Side-chain replacements in a minibinder against protein-glutamate methylesterase

The binder covers a surface of bacterial protein-glutamate methylesterase where helices and loops form a nonpolar patch bordered by charged side chains. All structures and binding outcomes described here are computed, not measured.

The target sequence is: MSELPLPELAARPIEAIVIGASAGGVEALSEILPALRRGAAVATMVVLHLPRERPSLLAQIFADRCRQPVVEAQDKEPAQAGVIHFAPPDYHLLVDRSEDGPILAMSNDELVNYSRPAIDVLFESAADVYGPRLLGILLTGGNHDGAAGMQAIARAGGVTVVQSPQQAQVPYMPAQALAMGNIDYVLTLQQIADLLRTLGASGLAQEKERR

The starting design, a helical minibinder of 94 residues, is: SLWYRAKLGIENSNLTKEQKQKGYRVLQLILDISMDSELILFFLAFVIRKKGNGEYISKKFLNAVKEEIEEYVDDIVETGEELKKAIKEFFKAL

The binder's second helix lies across target V26, L58, I61 and F62, while its third runs past target R52, R54 and L57. Each variant is made from the running best, initially the starting design, and compared with it.

A64L enlarges an alanine in the binder's third helix that only grazes target L57. Predicted binding is about the same, and alanine stays. Leucine also just brushes L57, so its extra carbons apparently find little to cover.

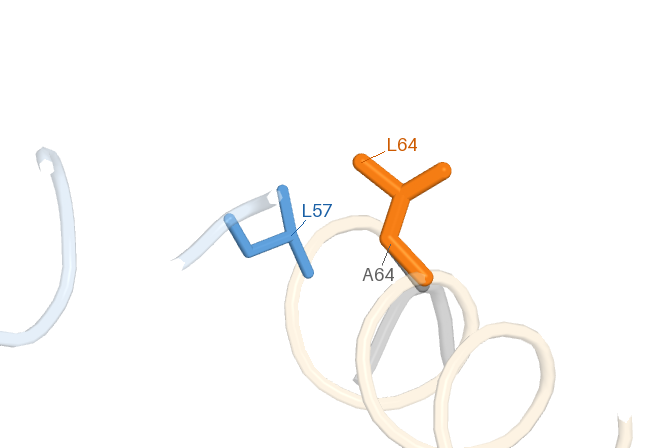
Binder A64L beside target L57, with the old side chain gray, the new one orange and the target residue blue. The close-ups each come from a single predicted structure, whose polar contacts are dashed; some don't hold up in repeat predictions, and the text doesn't count them.

F42V replaces a ring in the binder's second helix that rests against target V26, L58, I61 and F62. It is predicted to weaken binding and is dropped. The complex cannot be modelled reliably, so lost packing is only a possible explanation.

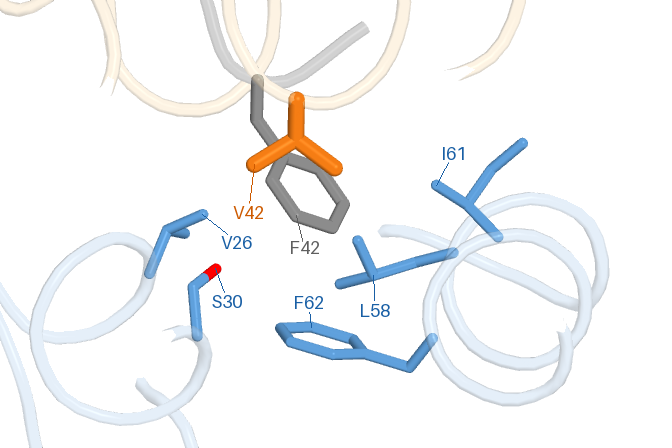
Binder F42V with target V26, L58, I61 and F62.

F42I puts isoleucine in place of the same ring, over the same patch. Predicted binding is essentially unchanged, so phenylalanine stays. Isoleucine touches target V26, I61 and F62, while binder L39 picks up target L58, which may compensate for the missing ring.

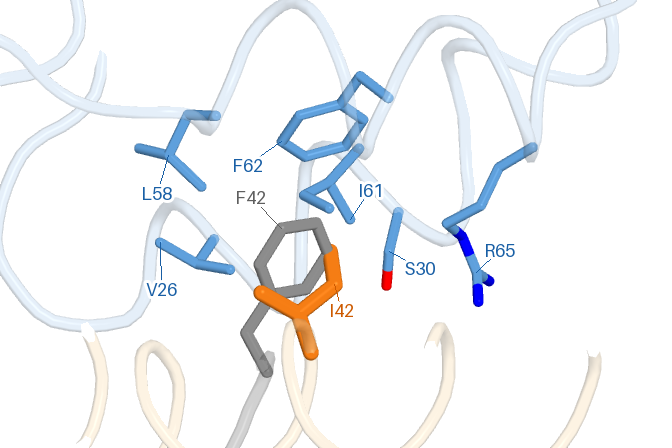
Binder F42I with target V26, L58, I61 and F62.

Next door, F43V shortens a binder side chain lying against target L57, L58 and I61. The variant is inferior by the score and is set aside. No dependable binding arrangement emerges, but valine may be too short to reach this surface.

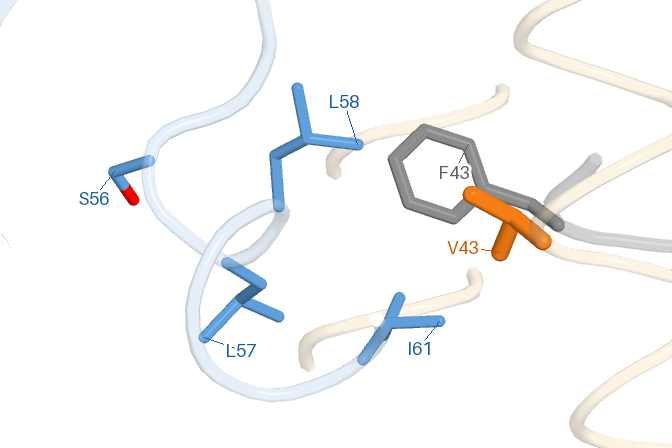
Binder F43V with target L57, L58 and I61.

E71D trims a glutamate in the binder's third helix that forms a salt bridge with target R54. It is predicted to be tolerated, without a gain, and is not adopted. Aspartate scarcely reaches R54, suggesting that this bridge contributes little.

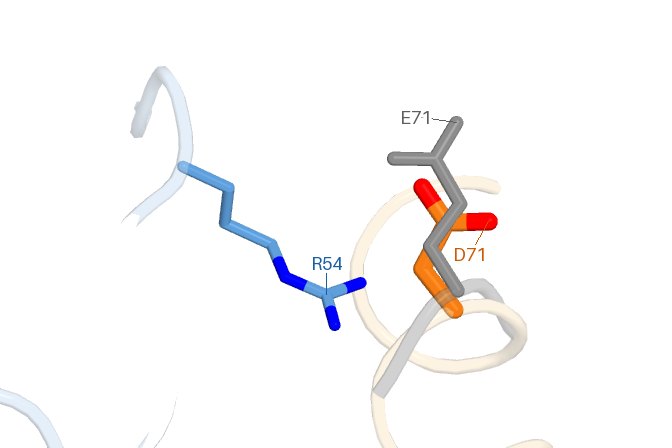
Binder E71D beside target R54.

F43G removes the binder side chain that meets target L57, L58 and I61. Predicted binding is far weaker, and the running best stands. There is no trustworthy pose to inspect, though glycine plausibly costs both nonpolar packing and helix stability.

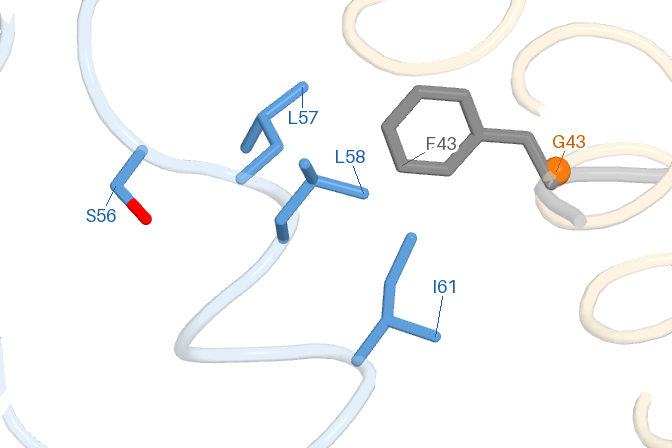
Binder F43G with target L57, L58 and I61.

F42M exchanges the binder's ring on target V26, L58, I61 and F62 for a flexible chain. It is predicted to be very damaging and is rejected. The binder cannot be placed with confidence. Since isoleucine is tolerated, shape probably matters here beyond hydrophobicity alone.

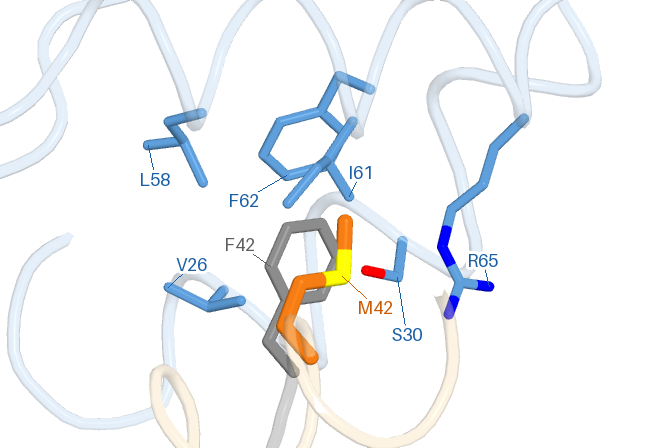
Binder F42M with target V26, L58, I61 and F62.

D36F replaces an aspartate in the binder's second helix that has no lasting target contact. It is predicted to strengthen binding greatly and becomes the running best. The ring lies against target P51 and R52, where a flat aromatic face suits both proline and arginine. The binder's first helix also gains contacts, W3 with target G142 and V170, and Y4 with target P171. Together these probably outweigh losses such as binder L39 leaving target P51.

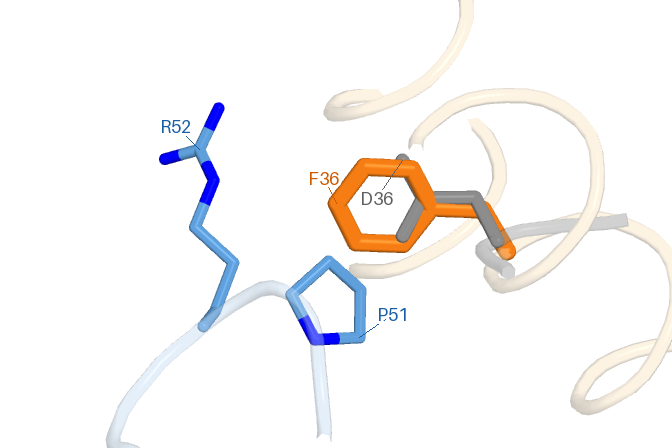
Binder D36F with target P51 and R52.

E11D shortens a glutamate in the binder's first helix that hydrogen-bonds to target Y172. Predicted binding is weaker, so glutamate stays. Aspartate only skims the tyrosine, which suggests that the same charge needs the longer chain to make the bond.

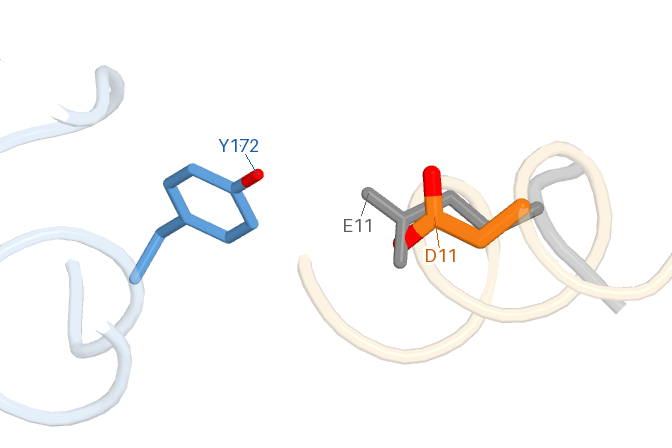
Binder E11D beside target Y172.

M35V changes a methionine in the binder's second helix that touches target P51. By the score it is far inferior, and it is discarded. Valine still meets P51, but binder W3 and Y4 lose their packing against target G142, V170 and P171. The short, branched side chain may alter how the first helix is seated.

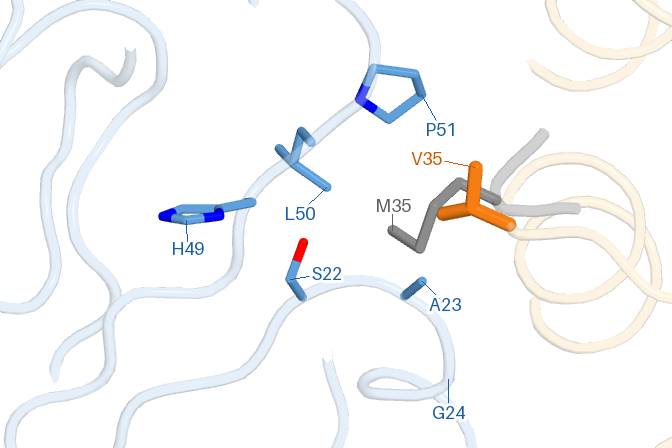
Binder M35V with target A23, L50, P51 and their neighbors.

Y4L replaces a tyrosine in the binder's first helix that covers target P171 and Y172. It is predicted to weaken binding and is not kept. Leucine finds no stable contact, binder W3 leaves target G142 and V170, and binder K7 stops packing against target Y172. The ring seems to anchor its neighbors too.

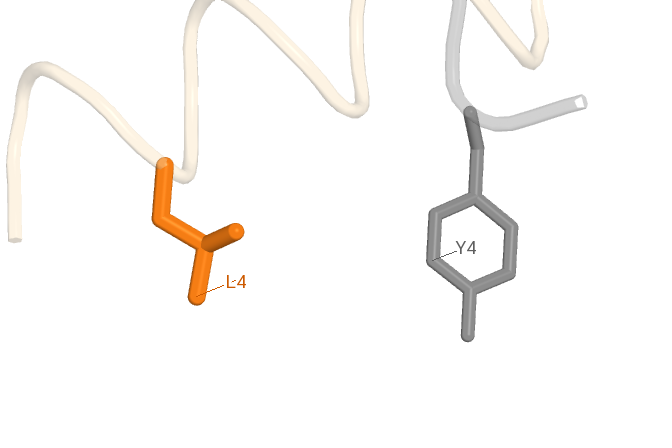
Binder Y4L, with the old binder superimposed on the new pose.

S1N alters the binder's N-terminal residue, which lightly touches target Q169 and P171. Predicted binding is stronger, and the replacement joins D36F in the running best. Asparagine is just as marginal a contact in this model, while distant binder T79 gains a hydrogen bond to target R52. The local contacts do not explain the gain.

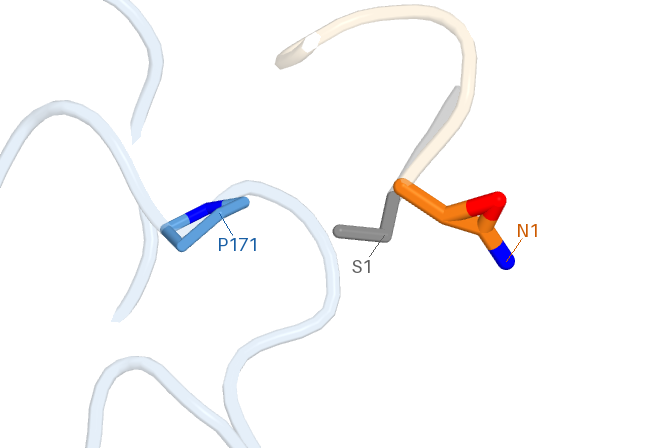
Binder S1N beside target P171.

F43M substitutes methionine for the binder ring on target L57, L58 and I61. It is predicted to be advantageous and is carried forward. Methionine keeps L58 and I61, binder L39 trades target V26 for L58, and binder E68 loses its hydrogen bond to target S56. Taken with valine and glycine, this suggests that the position needs nonpolar reach, and that flexibility may improve the fit.

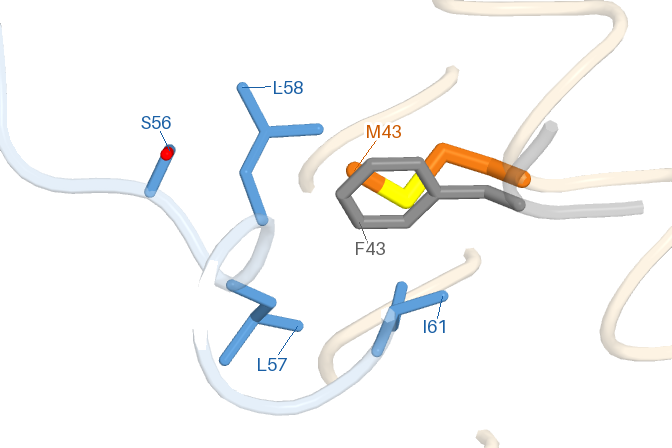
Binder F43M with target L57, L58 and I61.

F42S puts a small polar group where the binder's ring meets target V26, L58, I61 and F62. Predicted binding is weaker, and the ring is retained. Serine only brushes V26 and L58, probably leaving the patch poorly covered. Methionine cost more, albeit in an earlier design, so size alone cannot account for this position.

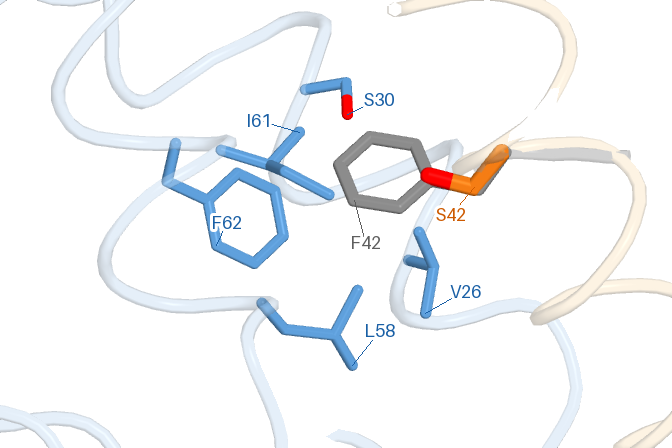
Binder F42S with target V26, L58, I61 and F62.

F36V swaps the binder ring against target P51 and R52 for valine. It is predicted to weaken binding sharply and is dropped. Valine reaches P51 but not R52, and binder M43 loses target L58. A broad side chain spanning both loop residues appears to matter more than simply being nonpolar.

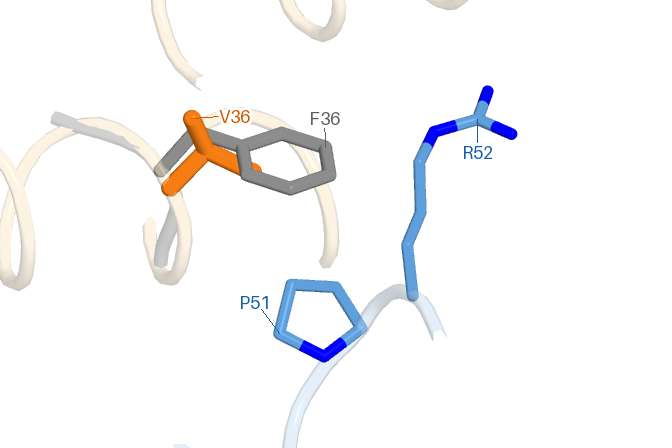
Binder F36V with target P51 and R52.

R49T replaces an arginine in the binder's second helix that pairs with target D64 but also sits near the positive target R65. The variant is equivalent by the score, and arginine stays. Threonine makes no persistent contact, so the lost attraction and relieved repulsion may cancel. Binder E38 also shifts, giving up contacts with target G24 and V26 for a hydrogen bond to Q169.

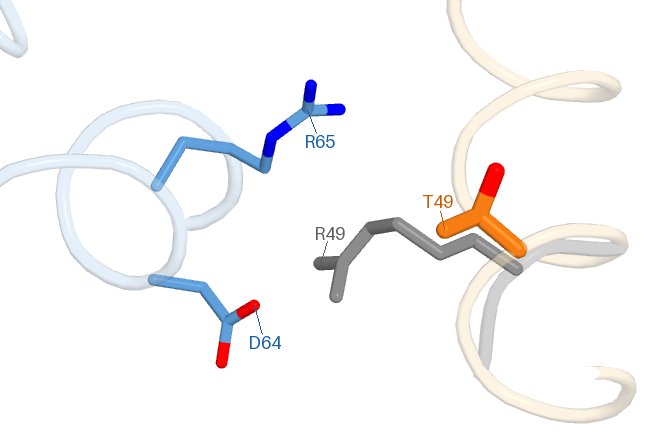
Binder R49T with target D64 and R65.

L15F enlarges a binder loop residue that has no regular contact with the target. Predicted binding is much weaker, and leucine is kept. Phenylalanine does not engage the target either, so the contacts offer no explanation. It may disturb the binder's own fold.

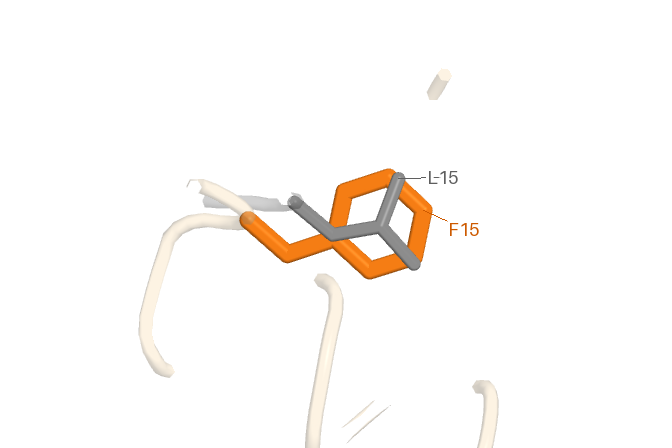
Binder L15F, with the old binder superimposed on the new pose.

A64L returns on the current running best, where the binder's alanine still grazes target L57. Again predicted binding is about the same, and the replacement is not taken up. Leucine remains at the fringe of L57, apparently adding little.

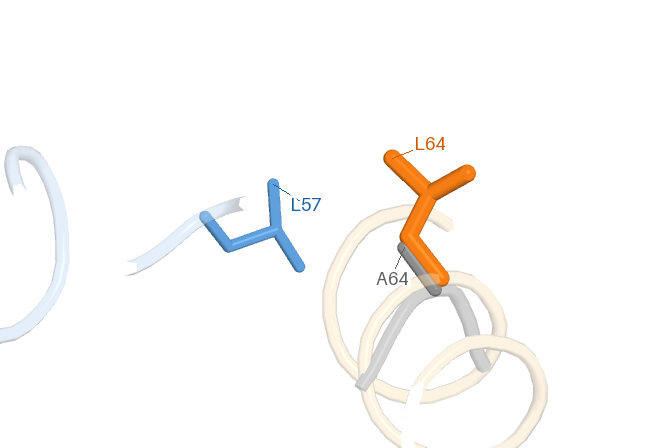
Binder A64L beside target L57.

The best design overall carries S1N, D36F and F43M. Its predicted binding is far stronger than that of the start, and its interface is modelled with confidence.

Its sequence is: NLWYRAKLGIENSNLTKEQKQKGYRVLQLILDISMFSELILFMLAFVIRKKGNGEYISKKFLNAVKEEIEEYVDDIVETGEELKKAIKEFFKAL

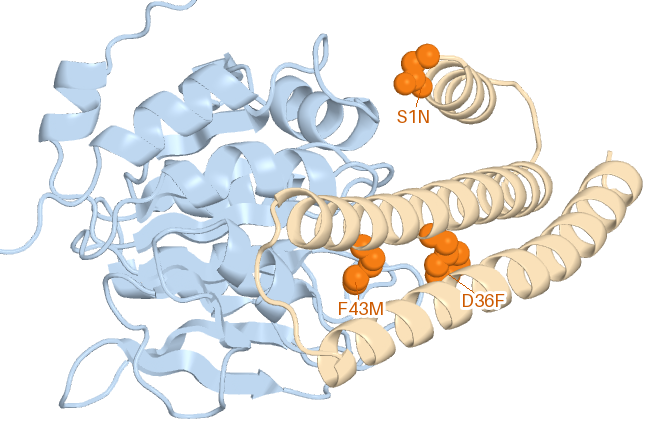
The whole final complex, with the target pale blue, the binder pale orange and binder N1, F36 and M43 as orange spheres.

For this target, the predictions favor a nonpolar face on the binder's second helix. That means phenylalanine or isoleucine at 42 over target V26, I61 and F62, a long nonpolar chain at 43, preferably methionine, over target L58 and I61, an aromatic ring at 36 against target P51 and R52, and methionine at 35. Near the binder's N-terminus they favor asparagine at 1, tyrosine at 4 against target P171 and Y172, and a glutamate at 11 long enough to hydrogen-bond to target Y172.

Polar contacts surround this core in the final model. Binder E38 hydrogen-bonds to the target backbone at G24, V26 and E27, binder K50 pairs with target D64, and binder D75, E78 and E82 pair with target R52, though no variant tests these positions. Binder positions 49, 64 and 71 tolerate the replacements tried. The predictions argue against shrinking binder 35, 36 or 43 to valine, glycine at 43, valine, serine or methionine at 42, leucine at 4, aspartate at 11, and phenylalanine at 15, even though that loop position has no sustained contact with the target.